# Minibinder swaps against an archaeal DUF4258 domain-containing protein

Target, a DUF4258 domain-containing protein from Archaea: MWIEILLKKINRKNITITFSPHVFDRKEYWNLDLDKIEETIKLGKIFEKKCERPNKICFQRYFGKENITYIVITRFHKEFIEVKTTWPKKGR

Starting binder: SERDEKVRRYLIRMIRLVKRGVSNAELKAVIEEVRRDFGEDPEIAGALIAFFINLSRNAGPNEIFRRLFEALREEGVDLDEEEFRRRYREQ

Computed backbone of the complex, before any changes:
């Protein structure tokens, strides 16, 4: 309900994506693929358990070639989607 | 300090590249250089990387500079924020 309303207002496929400095401040996450992060936001599934009102949306997308899933936690703003944190996990 | 001067050189370069237009390949290459050069300073590396990505995506330069310099000051880097905002405006 609230997620559907937010996604109607903001087109995740055609909006600026920005990154929190926190995304890159751990060495374990420095090899994150920016293209996969953006693809996860644009094409990924909503992971509703990690979403929080009014604007925190979690996306996930499986990448079969590497056998990994990207989890991307975002905040939606009027003019952009902010990546707050992201991590890969092995498998689906 | 040598660390402060290294940060300064990256900021000048990043601003120049963003204004010229930077490819994804160039973006990734500069990010890898930052990760190597600041291996012992992950918070500085993170701040520079986020700055470069966000600026290249034209994501609100006022907020991007503010966040960068807040992070740099927290790590003890002593650089003049207005110098770099001026460079960005004037290129």
């Amino acid at each position: 309900m609230w997620i559907e309303i937010l996604l109607k207002k903001i087109n995740r496929k055609n909006i600026t994506i920005t990154f929190s400095p926190h995304v890159f401040d751990r060495k374990e996450y420095w090899n994150l693929d920016l293209d996969k992060i953006e693809e996860t936001i644009k094409l990924g599934k909503i992971f509703e358990k990690k979403c929080e009102r009014p604007n925190k949306i979690c996306f996930q997308r499986y990448f079969g070639k590497e056998n990994i899933t990207y989890i991307v936690i975002t905040r939606f703003h009027k003019e952009f989607i902010e990546v707050k944190t992201t991590w890969p996990k092995k498998g689906r | 300090s040598e660390r402060d001067e290294k940060v300064r050189r990256y900021l000048i370069r990043m601003i120049r590249l963003v204004k010229r237009g930077v490819s994804n390949a160039e973006l990734k290459a500069v990010i890898e250089e930052v990760r190597r050069d600041f291996g012992e300073d992950p918070e500085i590396a993170g701040a520079l990387i986020a700055f470069f990505i966000n600026l290249s995506r034209n994501a609100g330069p006022n907020e991007i500079f503010r966040r960068l310099f807040e992070a740099l000051r927290e790590e003890g880097v002593d650089l003049d924020e207005e110098e770099f905002r001026r460079r960005y405006r004037e290129q």

All structures and effects on binding described here come from computation, not from experiment.

## The surface around target Trp30 and Phe24

Trial 1 combines L27Y, E32L and P42S, and computed binding stays about level. On binder helix 2, Tyr27 and Leu32 make new contacts with target Leu34 and Trp30, while Ser42 on helix 3 loses proline's faint contacts. The binder shifts, forming salt bridges to target Asp25 and Asp35 but giving up the one to Glu82 and part of its hold on Trp30. Gains and losses may cancel, and the starting design remains the running best.

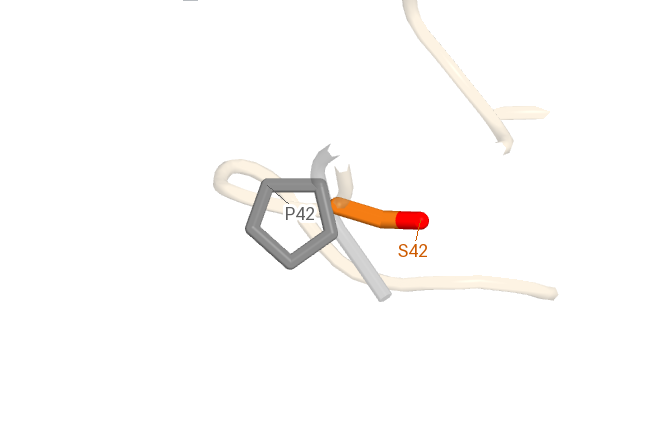
The P42S site, with the old binder overlaid on the new pose and no target residue near enough to draw; in the close-ups, old side chains are gray, new ones orange and target residues blue. Each close-up shows one of several predicted models, with close polar atoms joined by dashes; a bond that most other predictions lack is treated as absent in the text.

With G46L, I49W and I53K in trial 2, computed binding goes down, and the binder cannot be placed reliably. In the running best, these helix 3 positions face a hydrophobic patch: Gly46 lies near target Phe24, Ile49 rests against it, and Ile53 meets Phe19, Phe24 and Leu34. Added bulk or a buried charge could be responsible, and all three swaps are dropped.

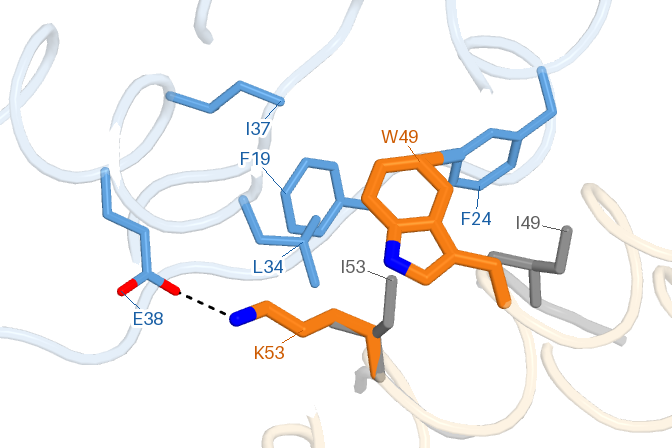
I53K and I49W beside target Phe19, Phe24, Leu34, Ile37 and Glu38.

## Around target Phe19 and Pro21

Trial 3 makes the swap R67Q on helix 4, and computed binding goes up. Arg67 forms a salt bridge with target Glu82, whereas Gln67 lies against Pro21. Elsewhere, binder Arg57 gains a hydrogen bond to the target's Ile17 backbone, and binder Ala50 leaves Phe24 and now rests on Phe19. The shorter, neutral side chain may let the binder settle better along this stretch. This design becomes the running best.

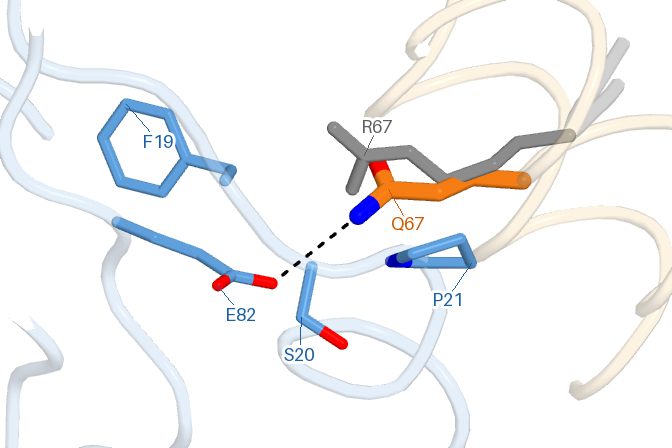
R67Q with target Phe19, Ser20, Pro21 and Glu82.

F38E, I53M and R57L, in trial 4, send computed binding sharply down and leave no dependable model of the complex. Binder Phe38 only grazes target Trp30, but Ile53 fills the hydrophobic patch, and Arg57 bonds to the Ile17 backbone and target Glu38. Leucine can make neither bond, and glutamate in place of Phe38 might unsettle the binder's own fold. The causes cannot be separated, and none of the swaps is kept.

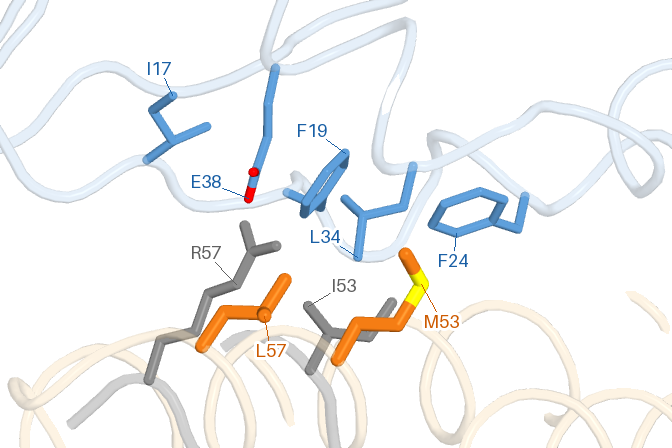
I53M and R57L among target Ile17, Phe19, Phe24, Leu34 and Glu38.

In trial 5, I49L, A50M and I53W bring computed binding down. Leu49 keeps only a trace of isoleucine's contact with target Phe24, and Met50 moves from Phe19 to Ser20 and Pro21. Trp53 retains Phe19 and Leu34, reaches Glu38 and bonds to the Ile17 backbone, but it loses Phe24, while binder Arg57 loses its own Ile17 bond. Poorer coverage of Phe24 is a plausible cause, and the running best stands.

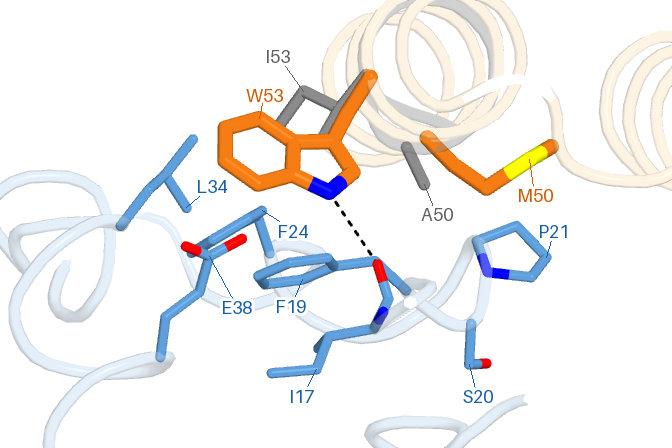
I53W and A50M with target Ile17, Phe19, Ser20, Pro21, Phe24, Leu34 and Glu38.

Trial 6 tests A50G alone: computed binding goes down steeply, and the binder's placement becomes uncertain. The swap removes only the methyl group that touches target Phe19. Glycine probably leaves a gap there and may also weaken helix 3, so Ala50 stays.

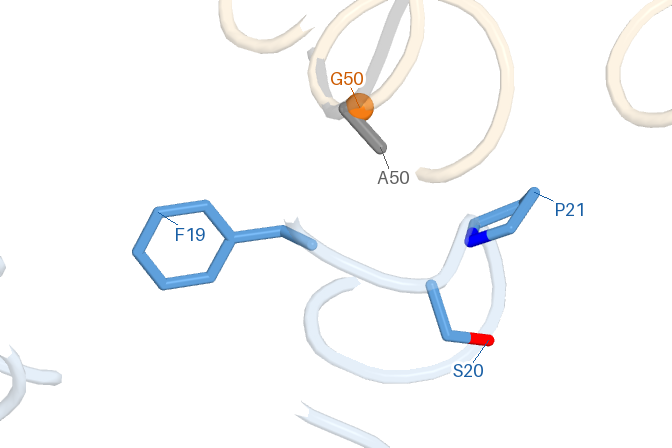
A50G next to target Phe19, Ser20 and Pro21.

For R35L, G39P and A50P in trial 7, computed binding goes down. Leu35 still touches target Trp30 but cannot reproduce arginine's hydrogen bond to its backbone. Pro39, which has no amide hydrogen, loses the loop's backbone bond to target Lys27, and Pro50 trades Phe19 for Pro21 and Phe24. Binder Pro42 and Ala45 also come away from Trp30. A new hydrogen bond from binder Asn24 to target Asp35 apparently fails to compensate, and the swaps are discarded.

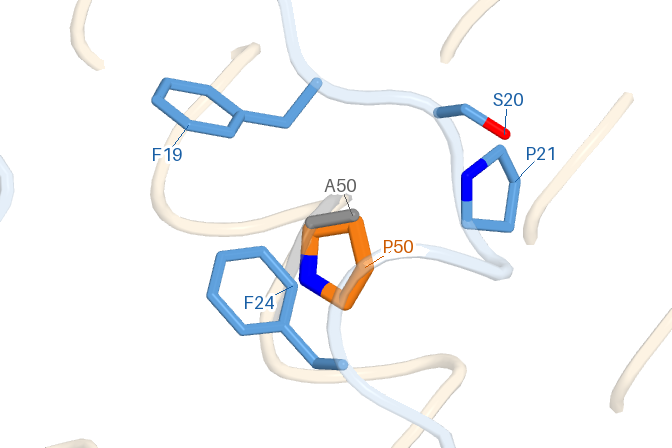
A50P with target Phe19, Ser20, Pro21 and Phe24.

## The edge near target His22 and Asp25

Trial 8, E43D, leaves computed binding essentially unchanged. Binder Glu43 lies against target Asp25, and aspartate keeps a negative charge close to it, so any repulsion presumably persists. Several contacts with Trp30 lapse as binder Ala50 regains Phe24, with little net effect. Glu43 is retained.

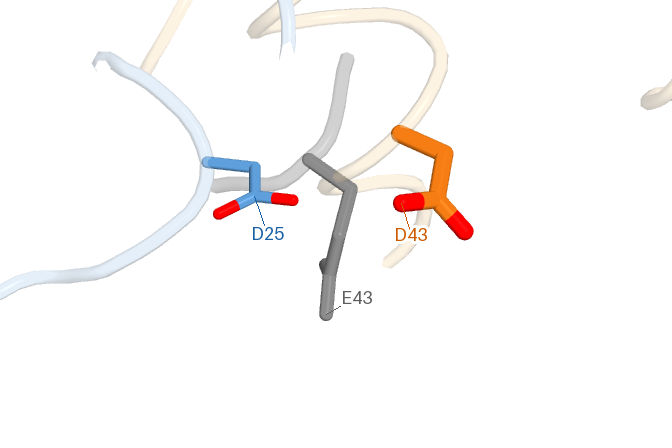
E43D beside target Asp25.

Trial 9 introduces R35N, A45Q and I53L, and computed binding goes down. Asn35 touches target Trp30 without bonding to its backbone, Gln45 exchanges Trp30 for a hydrogen bond to the Phe24 backbone, and Leu53 keeps isoleucine's partners. Binder Gly39 loses its bond to Lys27, and Pro42 slides from Trp30 to Asp25. The looser hold around Trp30 may explain the decline, although a poorer fit of leucine is also possible. The running best is unchanged.

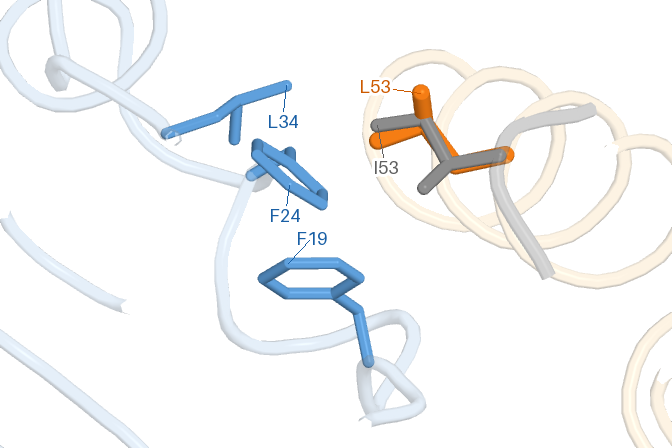
I53L against target Phe19, Phe24 and Leu34.

After E43F in trial 10, computed binding holds steady. Phenylalanine rests against target Asp25 as glutamate does, and binder Ala50 again picks up Phe24. Removing the like charge brings no clear benefit, which suggests that position 43 is tolerant. The swap is not adopted.

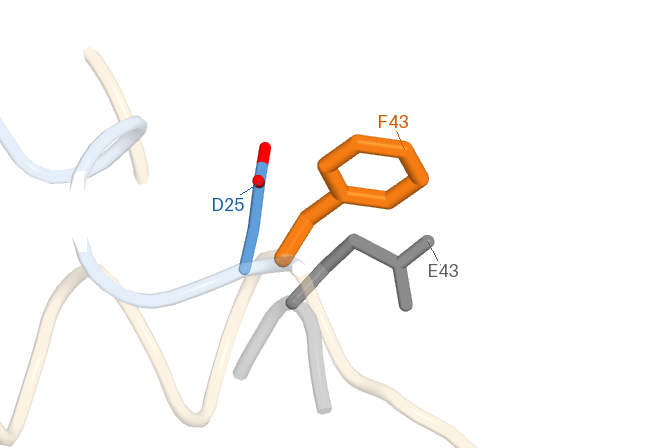
E43F beside target Asp25.

Trial 11 places A47R on helix 3, and computed binding goes down. Ala47 only brushes target Pro21, whereas arginine lies against it, hydrogen bonds to His22 and forms a salt bridge with Asp25. These favorable-looking contacts do not explain the result, and alanine is kept.

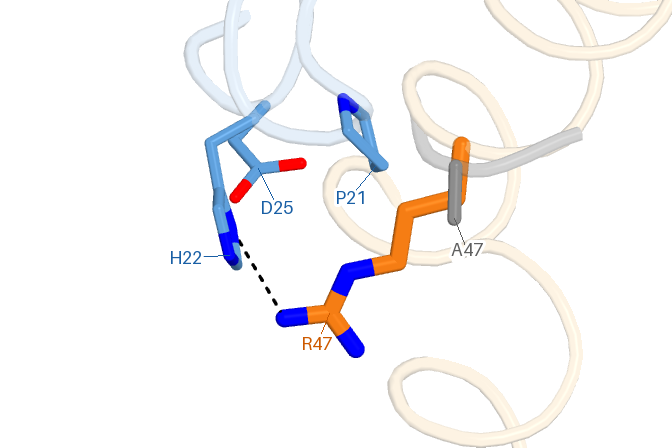
A47R with target Pro21, His22 and Asp25.

E74M, in trial 12, makes little difference to computed binding. Glu74 on helix 4 is only marginally in contact with target His22, and methionine finds no lasting partner. Some contacts with Trp30 and Ile17 fade while one with Phe24 returns. The position seems peripheral, and the running best stays.

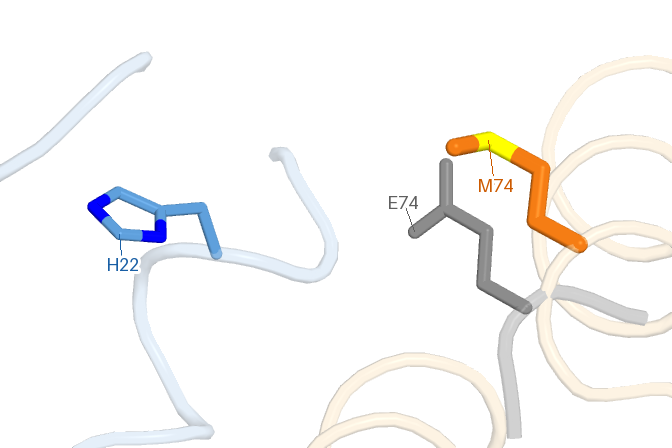
E74M near target His22.

## The target strands and adjoining loops

In trial 13, R57N leaves computed binding about where it is. Asparagine preserves the hydrogen bond to the target's Ile17 backbone but gives up the salt bridge with target Glu38, and binder Ala50 regains Phe24. The salt bridge therefore appears dispensable in this setting. Arg57 remains for the next trial.

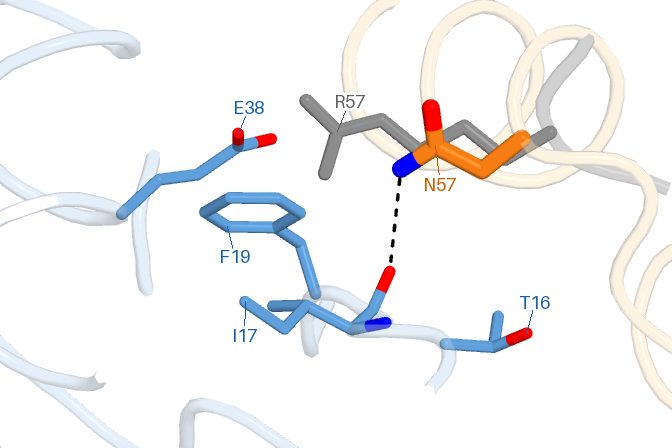
R57N with target Thr16, Ile17, Phe19 and Glu38.

Trial 14 makes the swap G60Y, and computed binding goes up. Gly60, in the binder loop after helix 3, makes no persistent contact. Tyrosine reaches a target loop, lying against Glu79 and Phe80 and hydrogen bonding to Glu79, while binder Ala71 gains contact with Pro21. An aromatic ring with a polar tip seems well matched to this mixed surface. The design is the new running best.

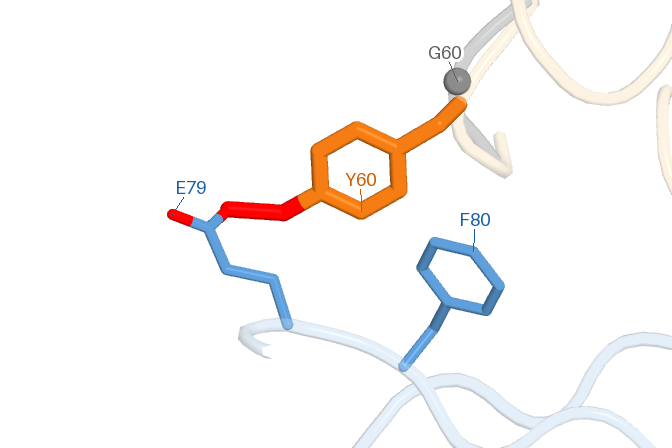
G60Y with target Glu79 and Phe80.

With A50I, R57Q and I64M in trial 15, computed binding goes down heavily, and no trustworthy arrangement emerges. In the running best, Ala50 sits against target Phe19, Arg57 pairs with target Glu38, and Ile64 on helix 4 skims Thr18. Because asparagine is tolerated at position 57, losing the charge seems an insufficient explanation. Crowding by Ile50 is plausible but untested alone, and all three swaps are dropped.

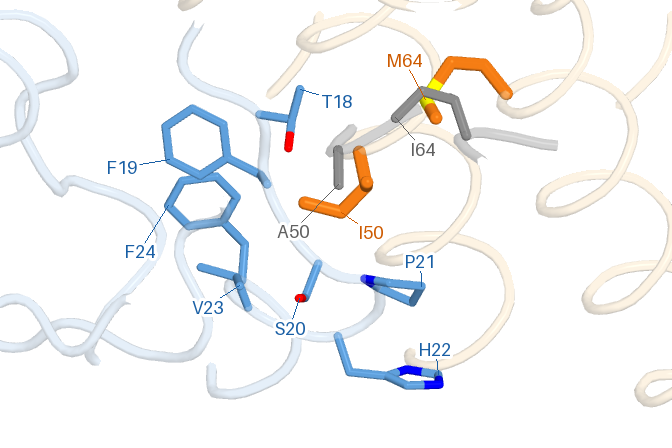
A50I and I64M along target residues Thr18 to Phe24.

## The flanks at target Trp30 and Glu38

Trial 16 combines R35K, P42A and R57K, and computed binding goes up substantially. Lys35 keeps arginine's contact with target Trp30 and the bond to its backbone. Ala42 replaces proline's firm contact with Trp30 by light ones spread over Phe24 to Lys27 and Trp30. Lys57 retains the Glu38 salt bridge and restores the Ile17 backbone bond, which Arg57 no longer makes in the running best. Slimmer side chains may allow a closer fit, but these modest contact changes do not fully explain the gain or single out one swap. All three are kept.

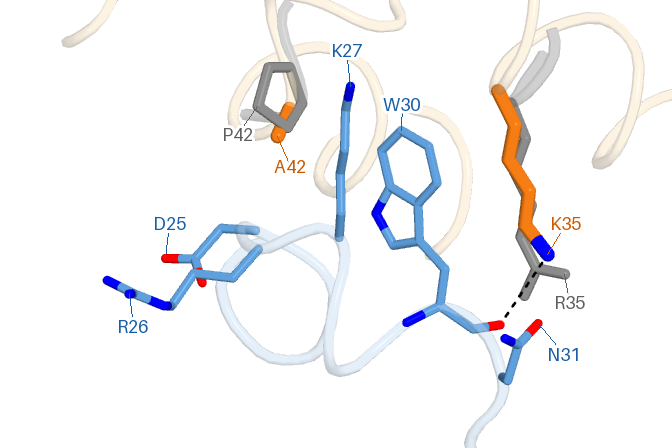
P42A and R35K with target Asp25, Arg26, Lys27, Trp30 and Asn31.

## What the target wants from a binder

The best design overall carries R35K, P42A, R57K, G60Y and R67Q. Its interface is modelled with confidence, and its computed binding is far above that of the start.

Final binder: SERDEKVRRYLIRMIRLVKRGVSNAELKAVIEEVKRDFGEDAEIAGALIAFFINLSKNAYPNEIFRQLFEALREEGVDLDEEEFRRRYREQ

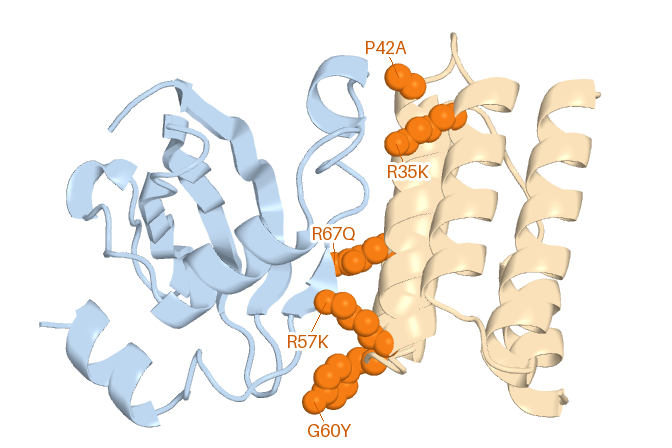
The final complex, with the target in pale blue, the binder in pale orange and side chains that differ from the start as orange spheres.

The predictions favor a closely fitted helix 3 over target Phe19, Phe24 and Leu34, with isoleucine at binder positions 49 and 53 and alanine at 50. Binder Asn54, never varied, bonds to the Phe19 backbone. At target Trp30, they favor a long hydrogen-bond donor at binder position 35 and small residues at 42 and 45, with Gly39 and Glu40 engaging target Lys27, though these preferences are not tested singly.

On the other flank, the favored design uses Lys57 to reach the target's Ile17 backbone and Glu38, although neutral asparagine is tolerated there. The clearest single-swap preferences are for Tyr60 against target Glu79 and Phe80, and for Gln67 against Pro21, where it also hydrogen bonds to Glu82 in the final model. Binder positions 43 and 74 appear permissive.

The predictions argue against glycine at binder position 50 and arginine at 47. Less directly, they disfavor bulk, charge or proline in the center of helix 3, and the loss of the backbone bonds around target Trp30 and Lys27. Overall, they appear to reward fit against the hydrophobic patch and its neighboring loops more than added salt bridges.